The target is human Retrotransposon Gag-like protein 8C: MDGRVQLIKALLALPIRPATRRWRNPIPFPETFDGDTDRLPEFIVQTGSYMFVDENTFSSDALKVTFLITRLTGPALQWVIPYIKKESPLLNDYRGFLAEMKRVFGWEEDEDF

The starting binder is a nanobody, numbered sequentially along its chain: EVQLVESGGGLVQPGGSLRLSCAASGFIISDGFLSWVRQAPGKGLEWIGRILIPGVTNYNPSLKSLVTISRDNSKNTLYLQMNSLRAEDTATYYCAKSYRPGGGSRSRLKGLDYWGQGTTVTVSS

The two are predicted to dock like this:
């Protein structure tokens, strides 16, 4: 057991704190979204999956929307800034925020086949 | 009724630049998506790019370095700026719009329901 702890610390090579939880999210950390409509469905699935398996971290709509915003870059980040400045109610409404992203960046839901 | 009218095509020398216009009527261009598409003689349709509701642009990766899409909301007009033109850029250029307000088709060409008549660009010495 002690050797496994040392190996984990060595594998992470840069600052791993002993207070870090041992559990790790099995879903890959979501990629960023810059406003490319073709990548919006993947962004929604990746961020949604990442949050779904970690209910303790993502315990409120505000935390979920904040996480989505940390994944925005470039023109998509610029788009959300007015919502933050105006303190939009969407910042506390995960489903509403997703609906607004779908509206402005475009997503046509396909039927299941 | 939705109408799209392209203009600004013509003859241009290789290496030159050209700006195409698409005058829109029957809707407000900032309320939806608008796309540019081209068709070279004897070839299929090639999607150039689109402008989204917030003004964000998406481009065909193979054309991204050659084109810039913009709009002027006060004139209800979409633009395509083309630079460093080559003979293979000879085509009829169309602006197009989806019936759906957001235009949210994942297919770049699928779901474009309203088309202009096109404007022809010829790149030749």
């Amino acid at each position: 057991m002690d050797g496994r702890v040392q190996l984990i610390k060595a594998l992470l090579a840069l600052p791993i704190r002993p207070a870090t939880r041992r559990w790790r999210n099995p879903i890959p950390f979501p990629e960023t979204f810059d406003g490319d409509t073709d990548r919006l469905p993947e962004f929604i699935v990746q961020t949604g999956s990442y949050m779904f398996v970690d209910e303790n971290t993502f315990s409120s709509d505000a935390l979920k929307v904040t996480f989505l915003i940390t994944r925005l870059t470039g023109p998509a980040l610029q788009w959300v800034i007015p919502y933050i400045k105006k303190e939009s109610p969407l910042l506390n409404d995960y489903r509403g925020f997703l609906a607004e992203m779908k509206r402005v960046f475009g997503w046509e839901e396909d039927e299941d086949f | 009724e939705v109408q799209l009218v392209e203009s600004g095509g013509g003859l241009v020398q290789p290496g030159g630049s050209l700006r195409l216009s698409c005058a829109a009527s029957g809707f407000i261009i900032s309320d939806g998506f608008l796309s540019w598409v081209r068709q070279a003689p004897g070839k299929g349709l090639e999607w150039i790019g689109r402008i989204l509701i917030p003004g964000v642009t998406n481009y065909n990766p193979s054309l991204k370095s050659l084109v810039t899409i913009s709009r002027d909301n006060s004139k209800n007009t979409l633009y395509l700026q083309m630079n460093s033109l080559r003979a293979e850029d000879t085509a009829t250029y169309y602006c197009a719009k989806s019936y759906r307000p957001g235009g949210g088709s994942r297919s770049r060409l699928k779901g474009l329901d309203y088309w202009g008549q096109g404007t022809t660009v010829t790149v030749s010495s």

All structures and binding effects here are computed predictions, not measurements.

The first mutant changes the binder's glycine 104 to glutamine, and predicted affinity stays about the same. In CDR3, glycine only grazes target Trp107 and Glu108, while glutamine rests against Glu109. Binder Arg100 and Arg106 gain hydrogen bonds to the target backbone, but Arg50 loses its salt bridge to target Asp38. These changes may cancel out, and the starting design remains the baseline.

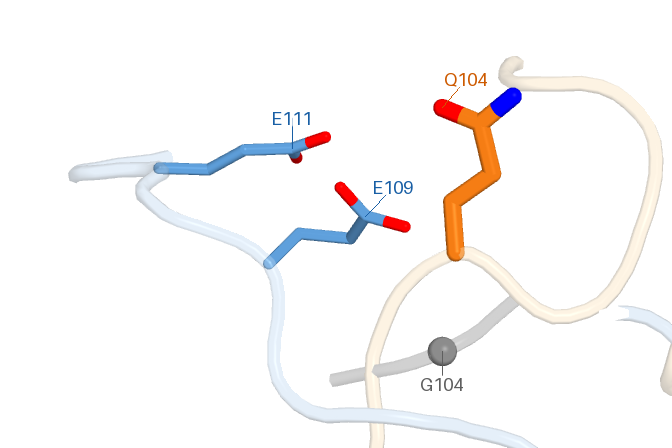
Glycine 104 to glutamine near target Glu109 and Glu111, with the old residue gray, the new one orange and the target blue. The close-ups each come from a single predicted structure, whose polar contacts are dashed; only those that persist from model to model count as bonds in the text.

Changing proline 54 to alanine, arginine 100 to tyrosine and arginine 108 to tyrosine is predicted to diminish binding sharply. In the baseline, Pro54 of CDR2 sits against target Trp79, Val104 and Phe105, while the two CDR3 arginines pair with target Glu108 and Asp38, respectively. The mutant cannot be placed reliably on the target. Losing both salt bridges to neutral tyrosines is a plausible cause.

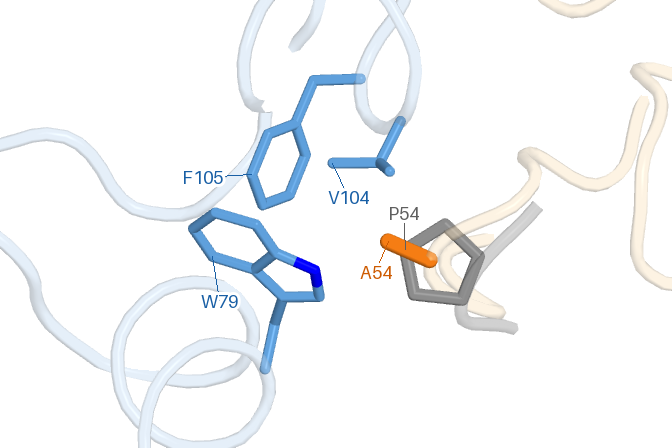
Proline 54 to alanine, with target Trp79, Val104 and Phe105.

With asparagine 58 to lysine, arginine 106 to serine and arginine 108 to tyrosine, predicted affinity decreases. Asn58 in CDR2 ordinarily hydrogen bonds to target Gly35 and Thr37, Arg106 lies against target Pro41, and Arg108 pairs with target Asp38. The new arrangement is uncertain, and no single mutation can take the blame.

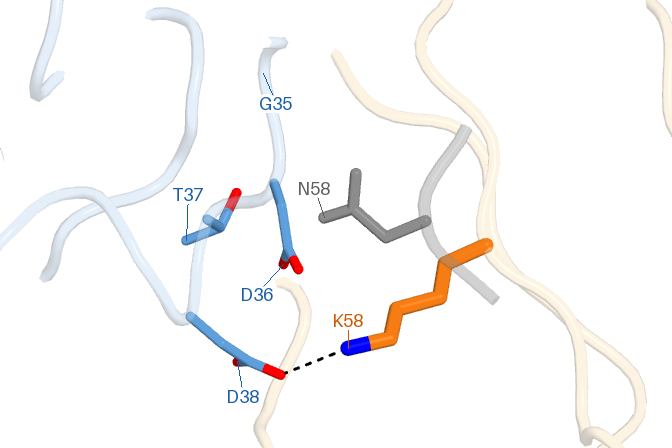
Asparagine 58 to lysine beside target Gly35 through Asp38.

Predicted affinity decreases steeply for isoleucine 53 to valine, asparagine 58 to histidine and glycine 104 to asparagine. Ile53 touches target Val104, and valine offers less nonpolar surface. A histidine ring may also fail to reproduce the hydrogen bonds of Asn58. Without a dependable model of the complex, both ideas remain conjecture.

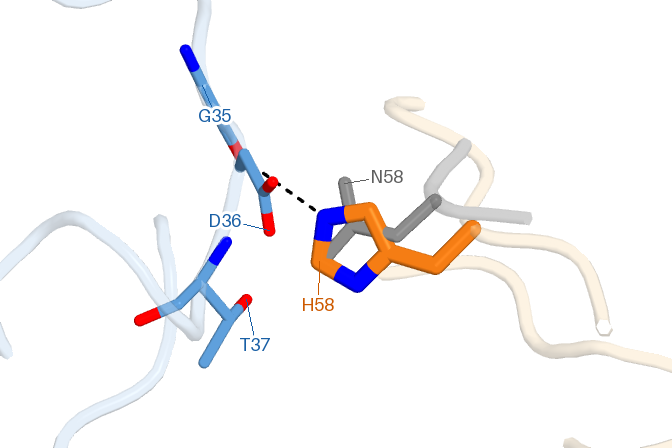
Asparagine 58 to histidine, with target Gly35, Asp36 and Thr37.

A mutant combining arginine 50 to glutamine, valine 56 to histidine and arginine 108 to histidine is predicted to diminish binding greatly. Both arginines form salt bridges with target Asp38 in the baseline, and Val56 nestles against target Gly35 and Pro75. No trustworthy placement emerges, perhaps because the mutant removes positive charge near the aspartate while putting a larger, polar ring at a nonpolar contact.

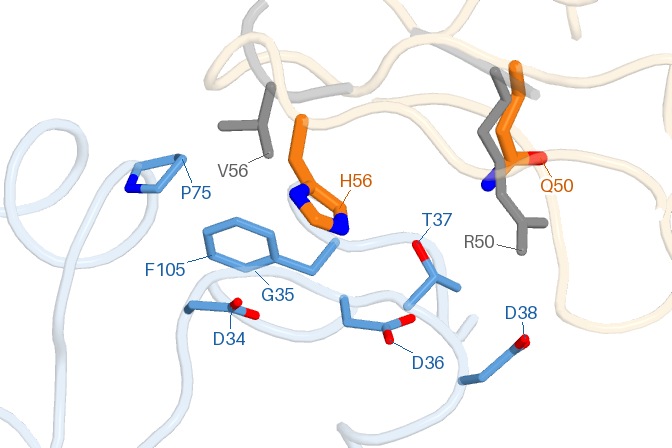
Valine 56 to histidine and arginine 50 to glutamine, with target Asp34 through Asp38, Pro75 and Phe105.

Tyrosine 99 to valine, glycine 102 to arginine and arginine 108 to tyrosine together decrease predicted affinity. Tyr99 has no lasting target contact, and Gly102 only brushes target Arg103. The new contacts are unresolved. Every mutant so far that replaces binder Arg108 fares worse, which suggests that its salt bridge matters, although it never changes alone.

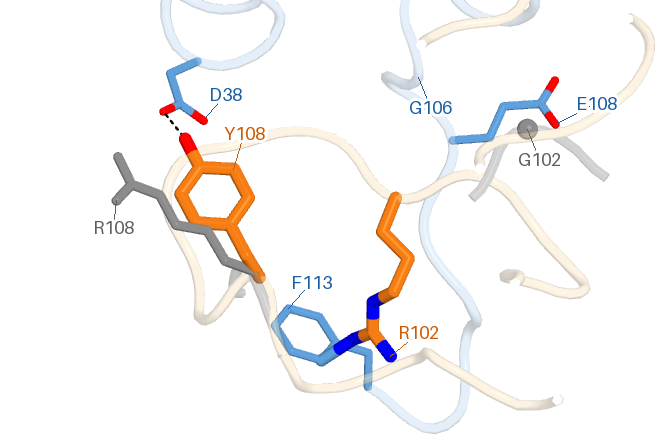
Glycine 102 to arginine and arginine 108 to tyrosine, with target Asp38, Gly106, Glu108 and Phe113.

Changing glycine 104 to arginine is predicted to boost binding. Where glycine hardly meets the target, arginine reaches target Asp110 and forms a salt bridge, though binder Arg100 loses its packing against target Glu108. Since glutamine here made little difference, positive charge near the target's acidic tail probably matters more than added size. This mutant becomes the baseline.

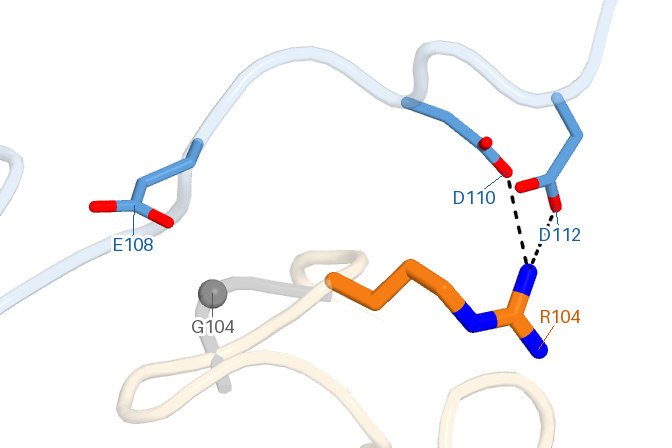
Glycine 104 to arginine, with target Glu108, Asp110 and Asp112.

Leucine 52 to valine, asparagine 58 to lysine and arginine 100 to glycine bring a large decrease in predicted affinity. In the baseline, Leu52 leans on target Phe105, Asn58 hydrogen bonds to target Gly35 and Thr37, and Arg100 engages target Glu108 and Glu111. The mutant has no reliable bound structure. Glycine removes a salt bridge and may loosen CDR3, but its effect cannot be separated from the others.

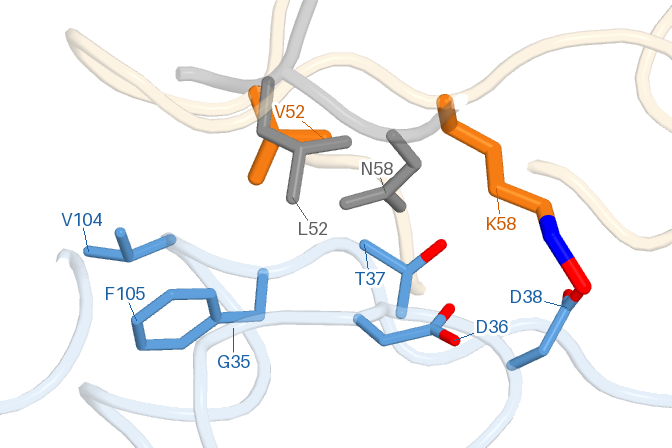
Asparagine 58 to lysine and leucine 52 to valine, with target Gly35 through Asp38, Val104 and Phe105.

Predicted affinity increases with phenylalanine 33 to histidine, proline 54 to alanine and arginine 106 to serine. In CDR1, His33 keeps phenylalanine's contacts with target Val104 and Gly106, gives up Phe105, and hydrogen bonds to the backbone of target Arg103. Ala54 preserves proline's packing and adds a backbone hydrogen bond to target Val104, plausibly through the amide hydrogen that proline lacks. Ser106 lets go of target Pro41 and Trp107.

The binder also shifts: Arg50 trades its salt bridge with target Asp38 for a hydrogen bond to Thr37, and Asn58 loses its bond to target Gly35. The new bonds to the target backbone may outweigh these losses. All three mutations enter the baseline.

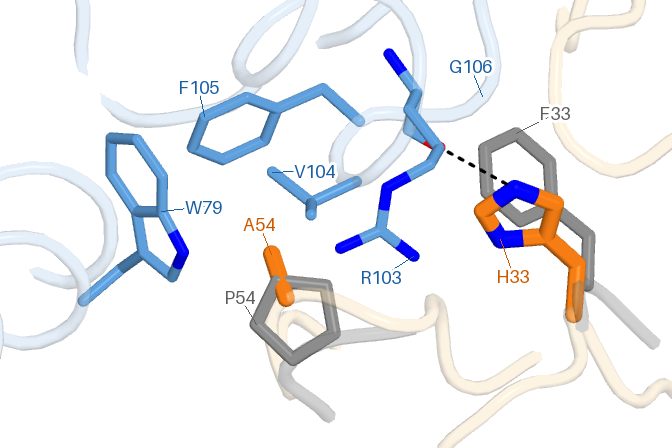
Phenylalanine 33 to histidine and proline 54 to alanine, with target Trp79 and Arg103 through Gly106.

Changing glycine 103 to valine is predicted to diminish binding. Both residues merely skim target Gly106, Trp107 and Glu108, and neighbouring binder Gly102 actually gains hydrogen bonds, so the contacts do not explain the result. The loop may need glycine's backbone freedom here.

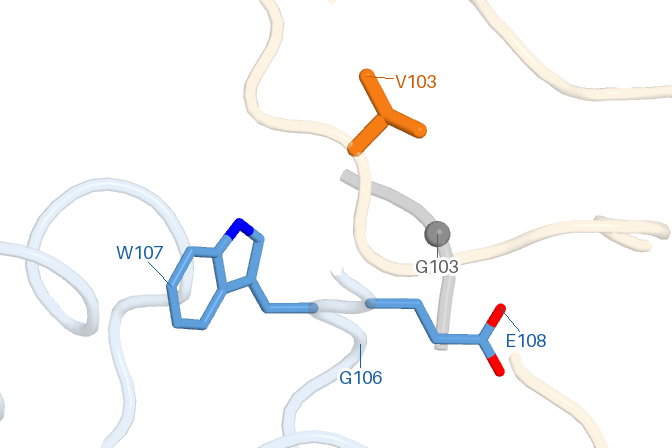
Glycine 103 to valine beside target Gly106, Trp107 and Glu108.

Arginine 100 to glycine, proline 101 to valine and serine 105 to arginine leave predicted affinity essentially unchanged. All three original residues touch the target only lightly. Gly100 makes no steady contact, but Val101 lies along target Gly106 through Glu108, and Arg105 forms salt bridges with target Asp110 and Asp112. Binder Arg104 also pairs with target Asp38. Losing Arg100, and the contact between binder Val56 and target Pro75, may offset these gains. The baseline stands.

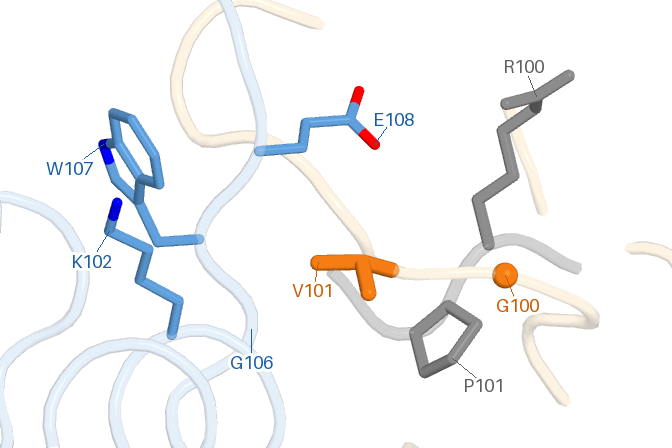
Proline 101 to valine and arginine 100 to glycine, with target Lys102 and Gly106 through Glu108.

Made alone, arginine 100 to glycine decreases predicted affinity. Only a faint contact with target Glu108 disappears, and binder Arg104 gains a salt bridge with target Asp112, so the contacts give no clear reason. Arginine may contribute through general attraction to the acidic tail or by restraining the loop. If so, the companion mutations in the previous mutant may have compensated.

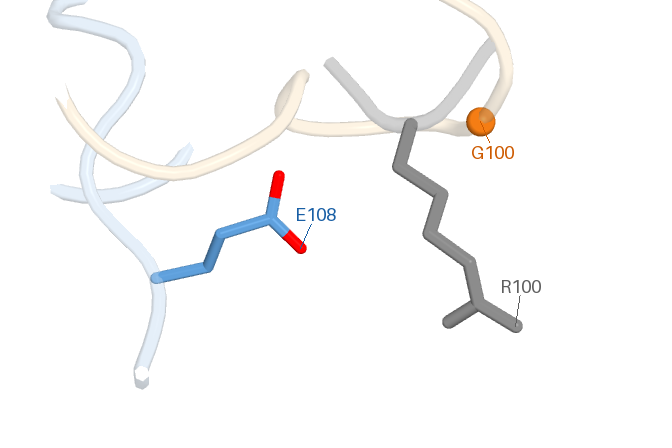
Arginine 100 to glycine near target Glu108.

For arginine 50 to serine, leucine 52 to tryptophan and glycine 103 to leucine, predicted affinity decreases markedly. The binding geometry is uncertain, but the old contacts suggest possible causes. Serine may be too short to keep the hydrogen bond to target Thr37, tryptophan may crowd target Phe105, and leucine restricts a flexible loop position.

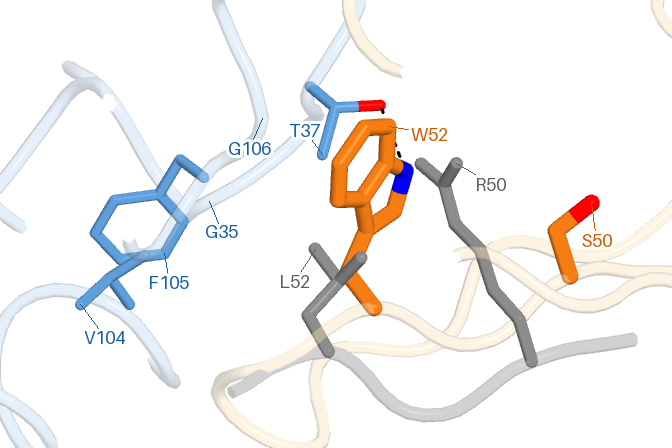
Leucine 52 to tryptophan and arginine 50 to serine, with target Gly35, Thr37 and Val104 through Gly106.

Combining arginine 100 to glycine, glycine 103 to proline and arginine 104 to glycine is predicted to diminish binding. Neither arginine holds a firm contact in this baseline, and Pro103 stays as peripheral as glycine. The binder moves, gaining backbone hydrogen bonds from Gly102 and Gly104 to target Glu108, while Arg50 and Val56 release target Thr37 and Pro75. Those losses and the reduced positive charge could both contribute.

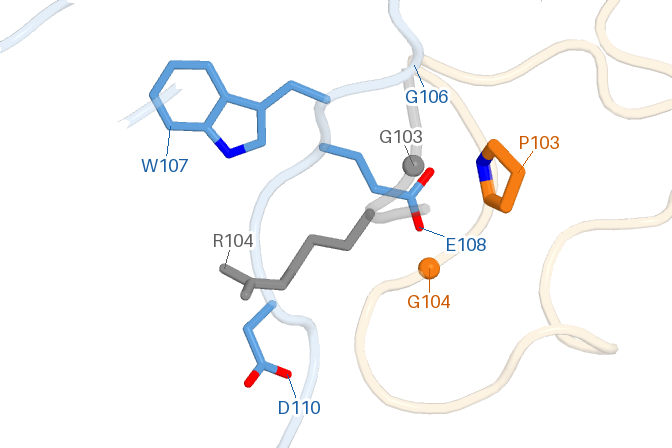
Glycine 103 to proline and arginine 104 to glycine, with target Gly106 through Glu108 and Asp110.

A pronounced decrease in predicted affinity follows isoleucine 53 to tyrosine, proline 101 to glutamine and glycine 103 to asparagine. Ile53 rests on target Val104, while the other two only graze the stretch around target Gly106. Tyrosine may be too bulky and the loop may miss its glycine, but the modelled complex is too uncertain to tell.

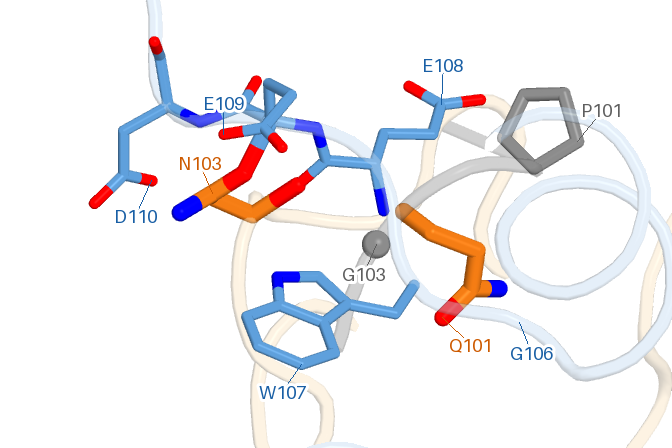
Glycine 103 to asparagine and proline 101 to glutamine, with target Gly106 through Asp110.

Leucine 52 to valine, asparagine 58 to lysine and proline 101 to valine are predicted to boost binding greatly. Val52 keeps leucine's contact with target Phe105. Asn58 has no stable partner in this baseline, whereas Lys58 forms salt bridges with target Asp36 and Asp38. Val101 replaces proline's glancing touch with packing against target Thr37 and Gly106, plus a backbone hydrogen bond to Gly106. As the binder resettles, its Ile53 and Gly102 add backbone bonds to target Val104 and Gly106, respectively.

Val52 and Lys58 fared badly alongside Gly100 on an earlier baseline, and Val101 appeared in a neutral mutant, so the benefit seems to depend on context. All three mutations are kept.

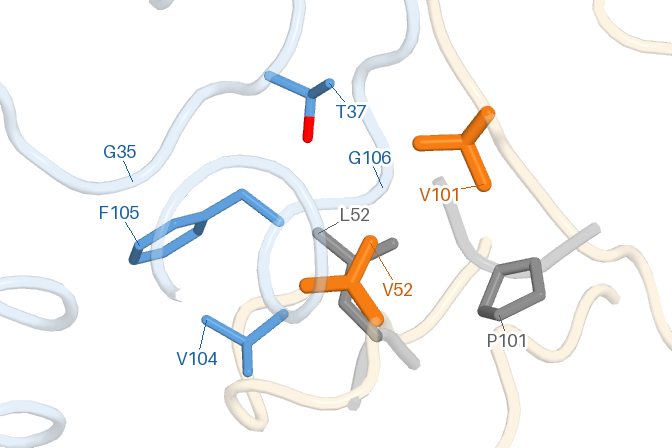
Leucine 52 to valine and proline 101 to valine, with target Gly35, Thr37 and Val104 through Gly106.

This mutant is the best design overall, with predicted affinity far above the start. It carries His33, Val52, Ala54, Lys58, Val101, Arg104 and Ser106: EVQLVESGGGLVQPGGSLRLSCAASGFIISDGHLSWVRQAPGKGLEWIGRIVIAGVTKYNPSLKSLVTISRDNSKNTLYLQMNSLRAEDTATYYCAKSYRVGGRSSSRLKGLDYWGQGTTVTVSS

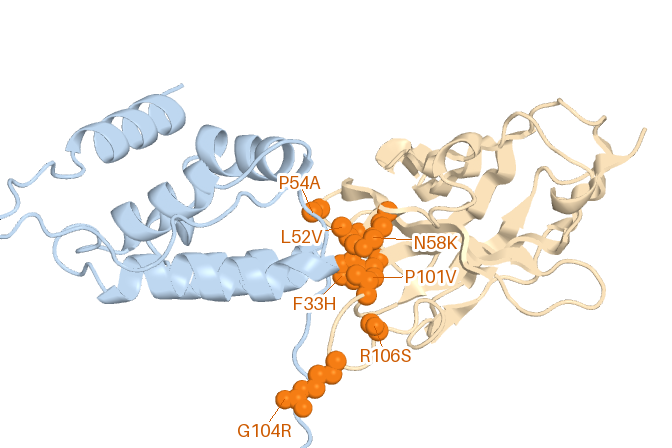
The final complex, with the target pale blue, the binder pale orange and side chains that differ from the start as orange spheres.

The predictions favor a binder that hydrogen bonds to the target backbone from Arg103 to Gly106 and covers the nonpolar surface around target Pro75, Trp79, Val104 and Phe105. On the binder, that means a polar ring at 33 and compact aliphatic side chains at 52, 53, 54, 56 and 101. Alanine at 54 and valine at 101 can also donate backbone hydrogen bonds where proline cannot, although neither is tested alone.

They also favor positive charge: binder Lys58 and Arg108 facing the target's Asp36 and Asp38 patch, and arginines at 100 and 104 near its acidic tail, even though Arg104 keeps no steady contact in the final model. They argue against replacing binder Gly103 or reducing Arg100 to glycine. More tentatively, since the evidence comes from combined mutations, they disfavor removing Arg50 or Arg108 and placing bulky rings at 52, 53 or 56.